Substitutions in a minibinder against DNA polymerase III subunit chi

The target is bacterial DNA polymerase III subunit chi: MAEIQFFHLTEGPVVATLPVLLGRSLDRGWQVVVRGTDVGRLAALDLDLWRRDDGFLPHGLAGGPHDALQPVLLTAANDLPPCDCLICIDMATATASECAATARTVLIFDGNDMQALDHARAQWKALTGQGIPASYFAQEDGRWVKKAEKI

The starting binder is: DDAELERLTDQKDAVNARAFKVMRQYAASDGDDPEIARRFRRQMRKIKRAWKKVVRALLRALRRRAR

Predicted structure:
């Protein structure tokens, strides 16, 4: 089912939010692509995920010979390999055809960054204008609360 | 050195690929069958052990380079 979910992040770094989403996706047997915009920041995220000692999150940074076999692939590339779930971070963009080709598309944006807010709003407008259903979630008291949707 | 990091990264990617194969097989199977569930948990325990060893070695190698 094509849809995109927007997560307005205001509490803590993205590395604190990703493990729950990734764990749920891995439990489904899904292949996940995490798309960012900067190879250096993705390399730092890759390392931060390895240092977390609270779970099993097999993942890899794109550019190796085993990219297609990674259950979670971190990439800055605009070409989307086959995946069940696309998670966009760091102002990365998802297209309407990518949303339609995945079971789940997620966009996580930094609520403390005006450029990230503007990018997320532009993505919402573009994707819903192309008929992609969208949901918007904000953090309130440590919980994700749905604040808007367009069907 | 770069050769050590490349080798450890390849080992980590191979363990990730093994884990993914087992996870997909289990997701496609009858997870309510206790024999299938026990086999999955045993496989994952072995894979997680291998994964931790490779990750620890990779983190040590990265710390050495940061000096």
């Amino acid at each position: 089912m094509a849809e995109i979910q927007f997560f307005h992040l205001t509490e803590g770094p993205v590395v604190a939010t990703l493990p729950v989403l990734l764990g749920r996706s891995l439990d489904r047997g899904w292949q996940v692509v995490v798309r960012g915009t900067d190879v250096g920041r993705l390399a730092a995220l890759d390392l931060d995920l390895w240092r977390r000692d609270d779970g099993f999150l097999p993942h890899g940074l794109a550019g190796g010979p085993h990219d297609a076999l990674q259950p979670v692939l971190l990439t800055a590339a605009n070409d989307l390999p086959p995946c069940d779930c696309l998670i966009c971070i760091d102002m990365a963009t998802a297209t309407a055809s990518e949303c339609a080709a995945t079971a789940r598309t997620v966009l996580i944006f930094d609520g403390n960054d005006m450029q990230a807010l503007d990018h997320a709003r532009a993505q919402w407008k573009a994707l819903t204008g192309q008929g992609i259903p969208a949901s918007y979630f904000a953090q309130e008291d440590g919980r994700w609360v749905k604040k808007a949707e367009k069907i | 050195d770069d050769a050590e990091l490349e080798r450890l990264t390849d080992q980590k990617d191979a363990v990730n690929a093994r884990a993914f194969k087992v996870m997909r097989q289990y997701a496609a199977s009858d997870g309510d069958d206790p024999e299938i569930a026990r086999r999955f948990r045993r496989q994952m325990r072995k894979i997680k052990r291998a994964w931790k060893k490779v990750v620890r070695a990779l983190l040590r190698a990265l710390r050495r380079r940061a000096r």

All structures and binding outcomes here are computational predictions, not experimental measurements.

1. How does the binder mutant N16F/W51G, with one substitution in each helix, compare with the parent sequence? Result: It scores below the parent. In the parent, binder Asn16 packs on target Pro58 and hydrogen-bonds to Gln70 and the His59 backbone, while binder Trp51 rests on target Trp50 and Phe56. The mutant has no reliably predicted placement. Phenylalanine cannot make those side-chain bonds and glycine has no ring to pack, so either could be responsible.

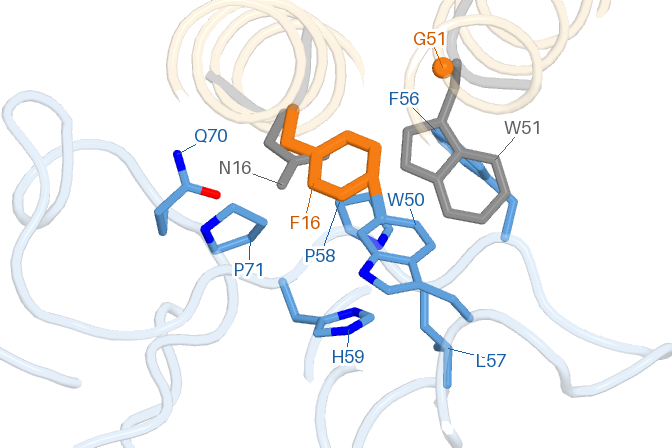
N16F/W51G near target Trp50, Phe56, Pro58 and Gln70, with old side chains gray, new ones orange and target residues blue. Dashes in these pictures mark polar contacts in a single prediction; only those that persist from model to model count as bonds in the text.

2. What happens with D13S/N16I, both in the first helix? Result: The mutant scores far below the parent, and its position on the target is uncertain. Binder Asp13 originally packs on target His66 and Gln70 and bonds to Gln70 through its own backbone. Serine could keep that bond, whereas isoleucine lacks the amide of binder Asn16, making position 16 the likelier cause.

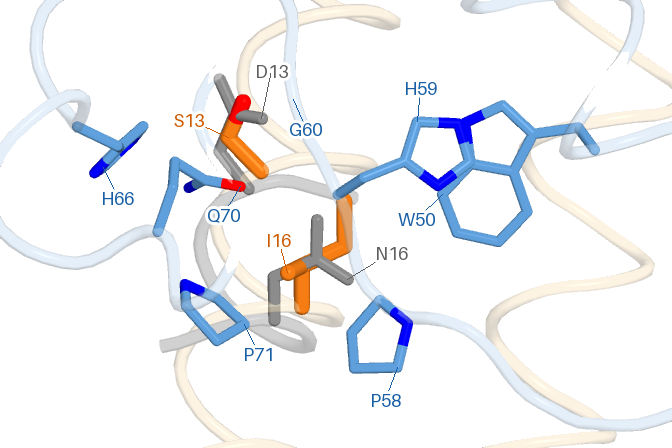
D13S/N16I near target Pro58, His59, His66 and Gln70.

3. D13K/V55A reverses a charge in the first helix and shortens a side chain in the second. How does it fare? Result: It scores below the parent. Binder Lys13 keeps the aspartate's contacts, adding a salt bridge to target Asp67 and hydrogen bonds to the Leu61 and Gly63 backbones. Binder Ala55 still meets target Trp50, but binder Arg24 loses its bond to the target Gly29 backbone. Thinner packing on Trp50 may outweigh the new bonds.

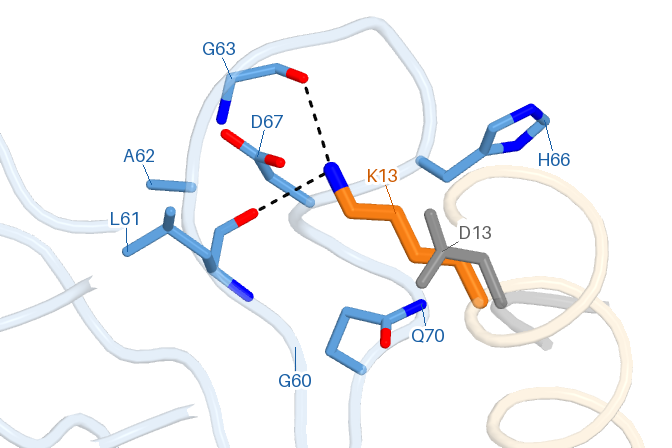
D13K near target Leu61, Gly63, His66 and Asp67.

4. What about two valines in the first helix, N16V/A19V? Result: This mutant falls far below the parent, with no dependable model of the complex. Valine cannot reproduce the hydrogen bonds of binder Asn16, and it may crowd target Phe56 where binder Ala19 fits. The two effects cannot be separated.

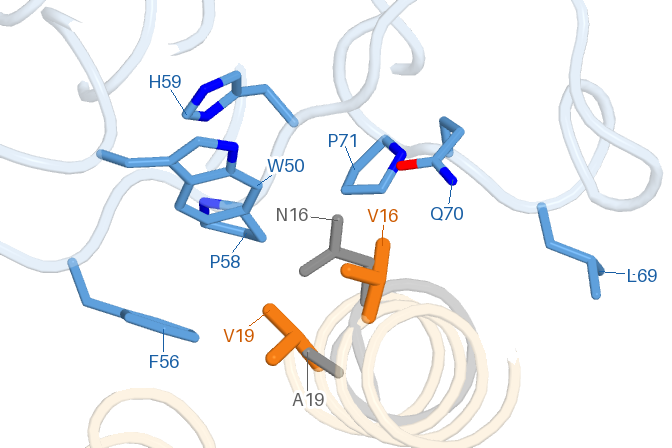
N16V/A19V near target Phe56, Pro58, His59 and Gln70.

5. How does D13E/N16T do, with both positions staying polar? Result: It scores far below the parent and cannot be placed with confidence. Glutamate keeps the charge of binder Asp13, but the short, branched threonine probably cannot bridge target His59 and Gln70 as binder Asn16 does. Polarity alone seems insufficient.

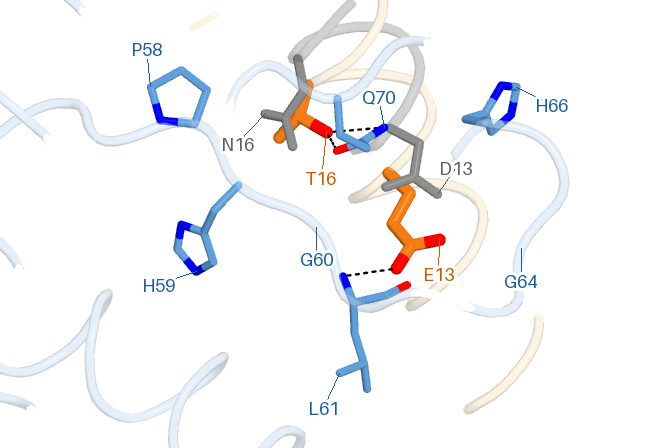
D13E/N16T near target His59, His66 and Gln70.

6. What follows when N16F is paired with a second-helix substitution, as N16F/L59M? Result: The score is far below the parent's. Binder Leu59 only grazes target Leu47 and Arg51, so losing the bonds of binder Asn16 is the more plausible cause, although the mutant gives no trustworthy arrangement to inspect.

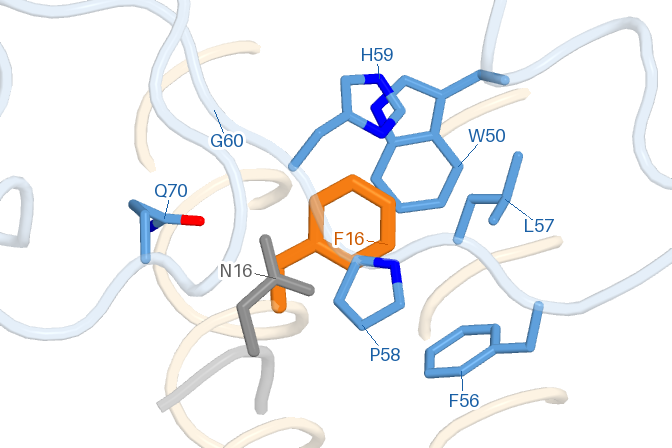
N16F near target Pro58, His59 and Gln70.

7. How does F20R/R24N, farther along the first helix, compare? Result: It lands far below the parent, without a settled position. Binder Phe20 packs on target Trp30, Gln31 and Pro71, a largely nonpolar patch that probably suits arginine poorly. Binder Arg24 bonds to the target Gly29 backbone and pairs with Asp84, a salt bridge that neutral asparagine cannot form.

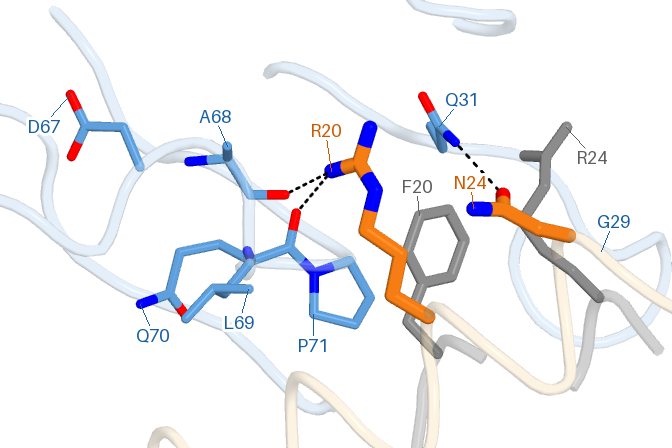
F20R/R24N near target Gly29, Gln31 and Pro71.

8. What is the effect of D13L/M44Y, one substitution per helix? Result: The mutant scores about level with the parent, which is retained. Binder Leu13 keeps the contacts with target His66 and Gln70, and binder Tyr44 packs on target Phe56 as methionine did. Binder Asp10 and Lys12 gain polar links to target His66 and Asp46, respectively, while binder Arg24 loses both of its own. Position 13 apparently needs no negative charge.

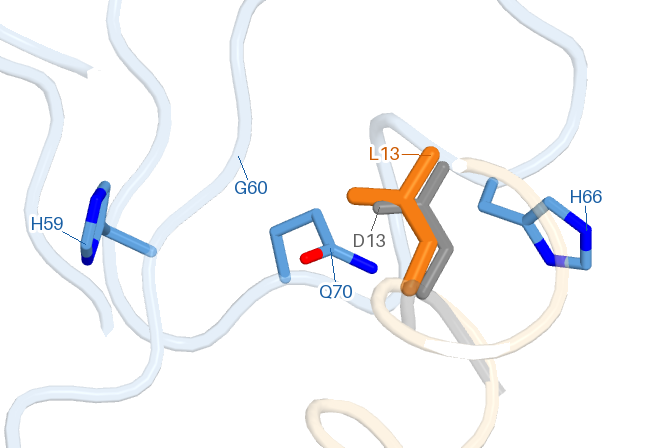
D13L near target His66 and Gln70.

9. Where does F20H/K48I, which alters both helices, stand? Result: Far below the parent, with no reliable pose. Histidine is smaller and more polar than binder Phe20 and may cover target Trp30 and Pro71 poorly. Branched isoleucine may also fit target Phe56 less well than the flexible binder Lys48.

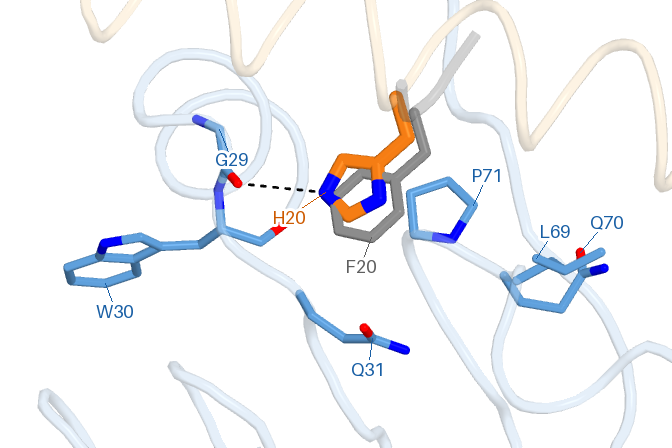
F20H near target Trp30, Gln31 and Pro71.

10. How does N16A/L59M fare? Result: It scores below the parent. Binder Ala16 packs on target Pro58 and Pro71 but makes neither of the asparagine's hydrogen bonds. Binder Met59 now packs on target Arg51, and binder Ile47 on target Phe56. This mutant differs from mutant 6 only at position 16, so alanine is better tolerated there than phenylalanine, probably because space is tight.

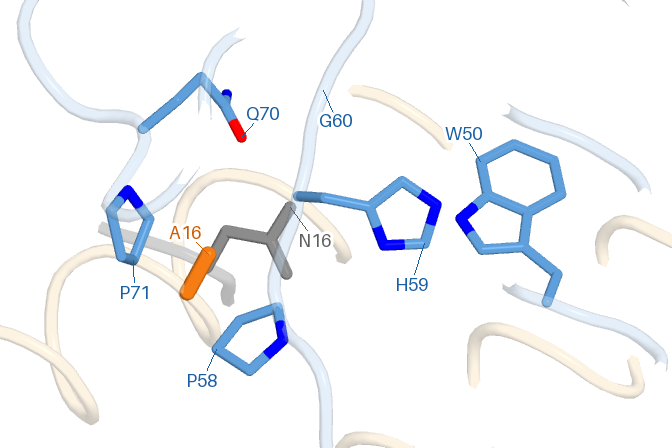
N16A near target Pro58, His59, Gln70 and Pro71.

11. F20Y/L62F places a new aromatic residue in each helix. What happens? Result: It scores about the same as the parent and is not adopted. Binder Tyr20 keeps target Gln31 and Pro71 and trades Trp30 for Leu69. Binder Phe62 packs on target Leu47 and Trp50, where leucine only brushed Leu47. Lost contacts, from binder Met23 to target Phe56 and binder Arg24 to target Gly29, may offset this gain.

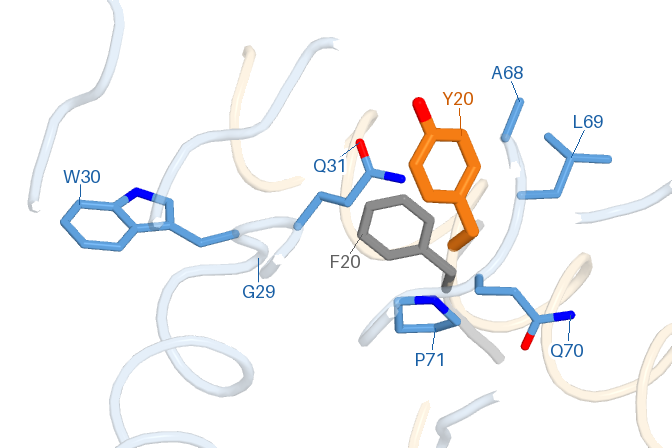
F20Y near target Trp30, Gln31, Leu69 and Pro71.

12. How does R24N/K48F, spanning both helices, compare? Result: The mutant scores far below the parent and has no confidently modelled complex. Asparagine gives up the charge and reach of binder Arg24, but mutant 8 loses that residue's bonds without falling. A rigid ring replacing binder Lys48 against target Phe56 may therefore matter more.

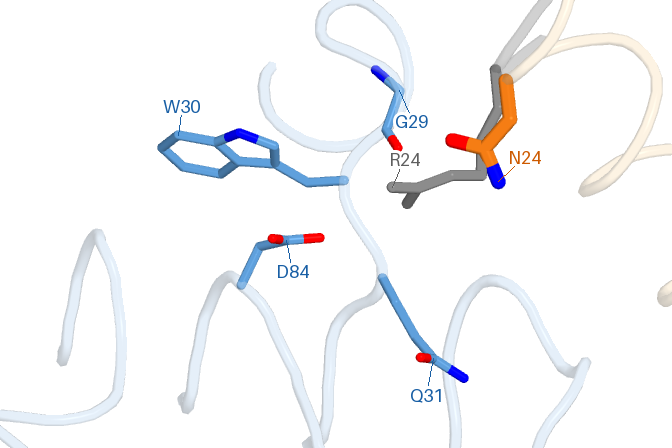
R24N near target Gly29 and Asp84.

13. What do two aromatic substitutions in the second helix, K48F/V55Y, produce? Result: A score far below the parent's and an uncertain placement. Binder Lys48 and Val55 already lie against target Phe56 and Trp50, respectively, so large rings may overfill these sites. Sharing K48F with mutant 12 casts suspicion on that substitution without isolating it.

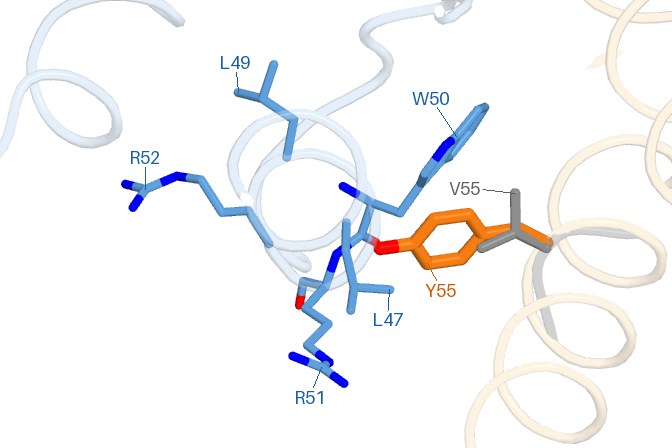
V55Y, laid onto the parent's pose, near target Leu47, Trp50 and Arg51.

14. How does D13Q/L59V, with one substitution in each helix, fare? Result: It scores above the parent and becomes the new parent sequence. Binder Gln13 keeps the aspartate's contacts, packs on target Gly64 and hydrogen-bonds to Asp67 and the His66 backbone. Binder Val59 only skims target Leu47, so the longer, neutral amide at 13 is the likelier contributor. Elsewhere, binder Lys12 trades target Trp50 for a salt bridge to Asp46, binder Ile47 meets target Phe56, and binder Arg24 loses both bonds.

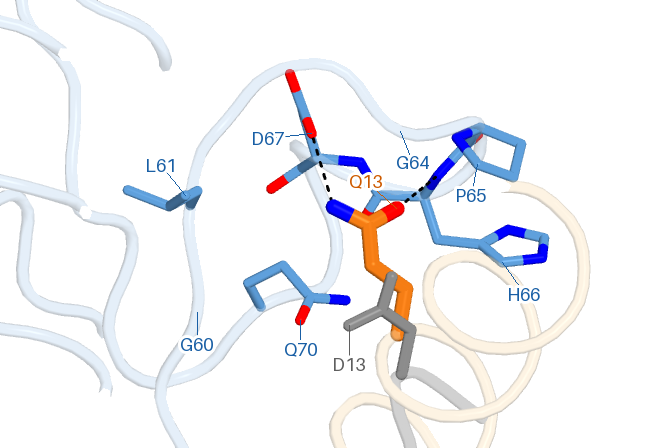
D13Q near target Gly64, His66, Asp67 and Gln70.

15. A14R/K48E adds a charge to the first helix and reverses one in the second. What follows? Result: The mutant scores above the parent, and both substitutions carry forward. Binder Arg14 packs on target His66, which alanine scarcely reached. Binder Glu48 stays on target Phe56 but lacks the bond that lysine makes to the target Gly55 backbone in the parent. Binder Asp10 leaves target Pro65 and bonds to His66, while binder Gln13 loses its Gly64 contact and His66 backbone bond. Fuller coverage of the His66 side chain may explain the gain.

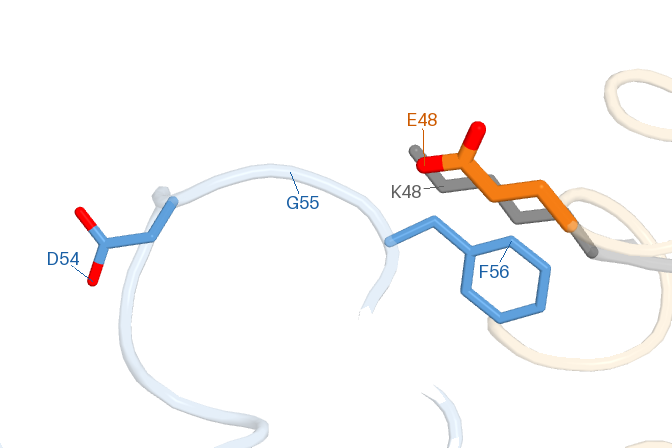
K48E near target Asp54, Gly55 and Phe56.

16. What is the outcome of I47V/E48P, at adjacent second-helix positions? Result: It scores far below the parent. Binder Val47 still packs on target Phe56, but binder Pro48 hardly reaches it. Proline lacks the backbone NH that helical hydrogen bonding requires, so it probably distorts the helix. New packing elsewhere, including binder Lys12 on target Trp50 and binder Met23 on target Phe56, does not compensate.

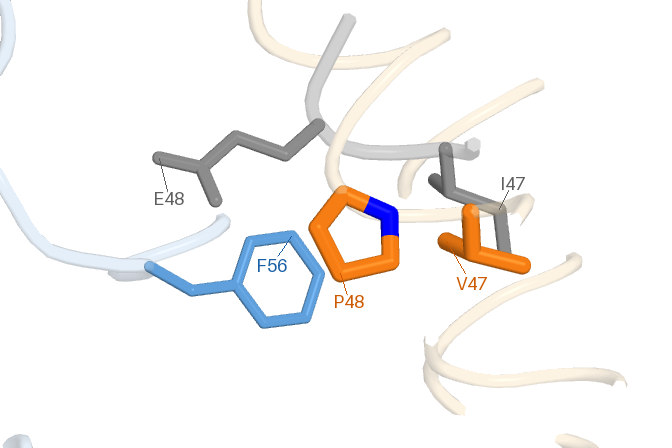
I47V/E48P near target Phe56.

17. How does M44L/W51H, also in the second helix, compare? Result: It scores above the parent and replaces it. Binder Leu44 has little contact with target Phe56, where methionine packed, and binder His51 keeps Phe56 but loses the tryptophan's contact with target Trp50. Meanwhile, binder Lys12, Met23 and Asp10 gain packing on target Trp50, Phe56 and His66, respectively. Smaller side chains may let the first helix settle more closely, though the contacts do not clearly explain the gain.

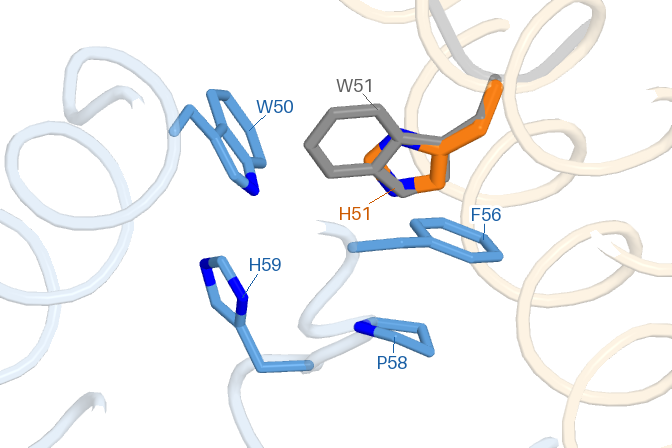
W51H near target Trp50, Phe56 and Pro58.

The best design is mutant 17, which carries D13Q/A14R/M44L/K48E/W51H/L59V, scores far above the starting binder and has a confidently predicted interface.

Its sequence is: DDAELERLTDQKQRVNARAFKVMRQYAASDGDDPEIARRFRRQLRKIERAHKKVVRALVRALRRRAR

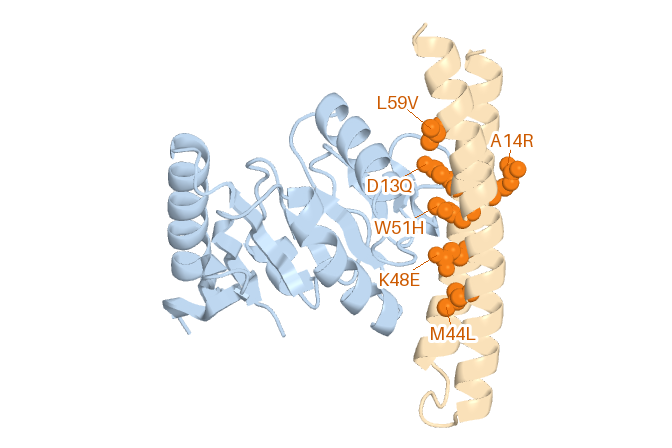
The final complex, with the target pale blue, the binder pale orange and side chains that differ from the start as orange spheres.

The predictions favor keeping binder Asn16, whose compact amide bonds to target Gln70 and the His59 backbone; every mutant replacing it scores lower. They also favor phenylalanine at binder position 20, against target Trp30, Gln31 and Pro71, with tyrosine apparently tolerated. Around target His66, the preferred combination is binder Asp10, Gln13 and Arg14, with the glutamine finally bonding to the target Leu61 backbone.

Target Phe56 appears to suit small to moderately sized neighbors: binder Ala19, Met23, Ile47, His51 and a flexible, helix-compatible residue at 48, such as glutamate. Target Trp50 is covered by binder Lys12, Val55 and Leu58. The predictions argue against bulky or branched residues at binder position 16, arginine or histidine at 20, and proline, phenylalanine or isoleucine at 48. Because substitutions come in pairs, most of these single-position preferences remain inferences.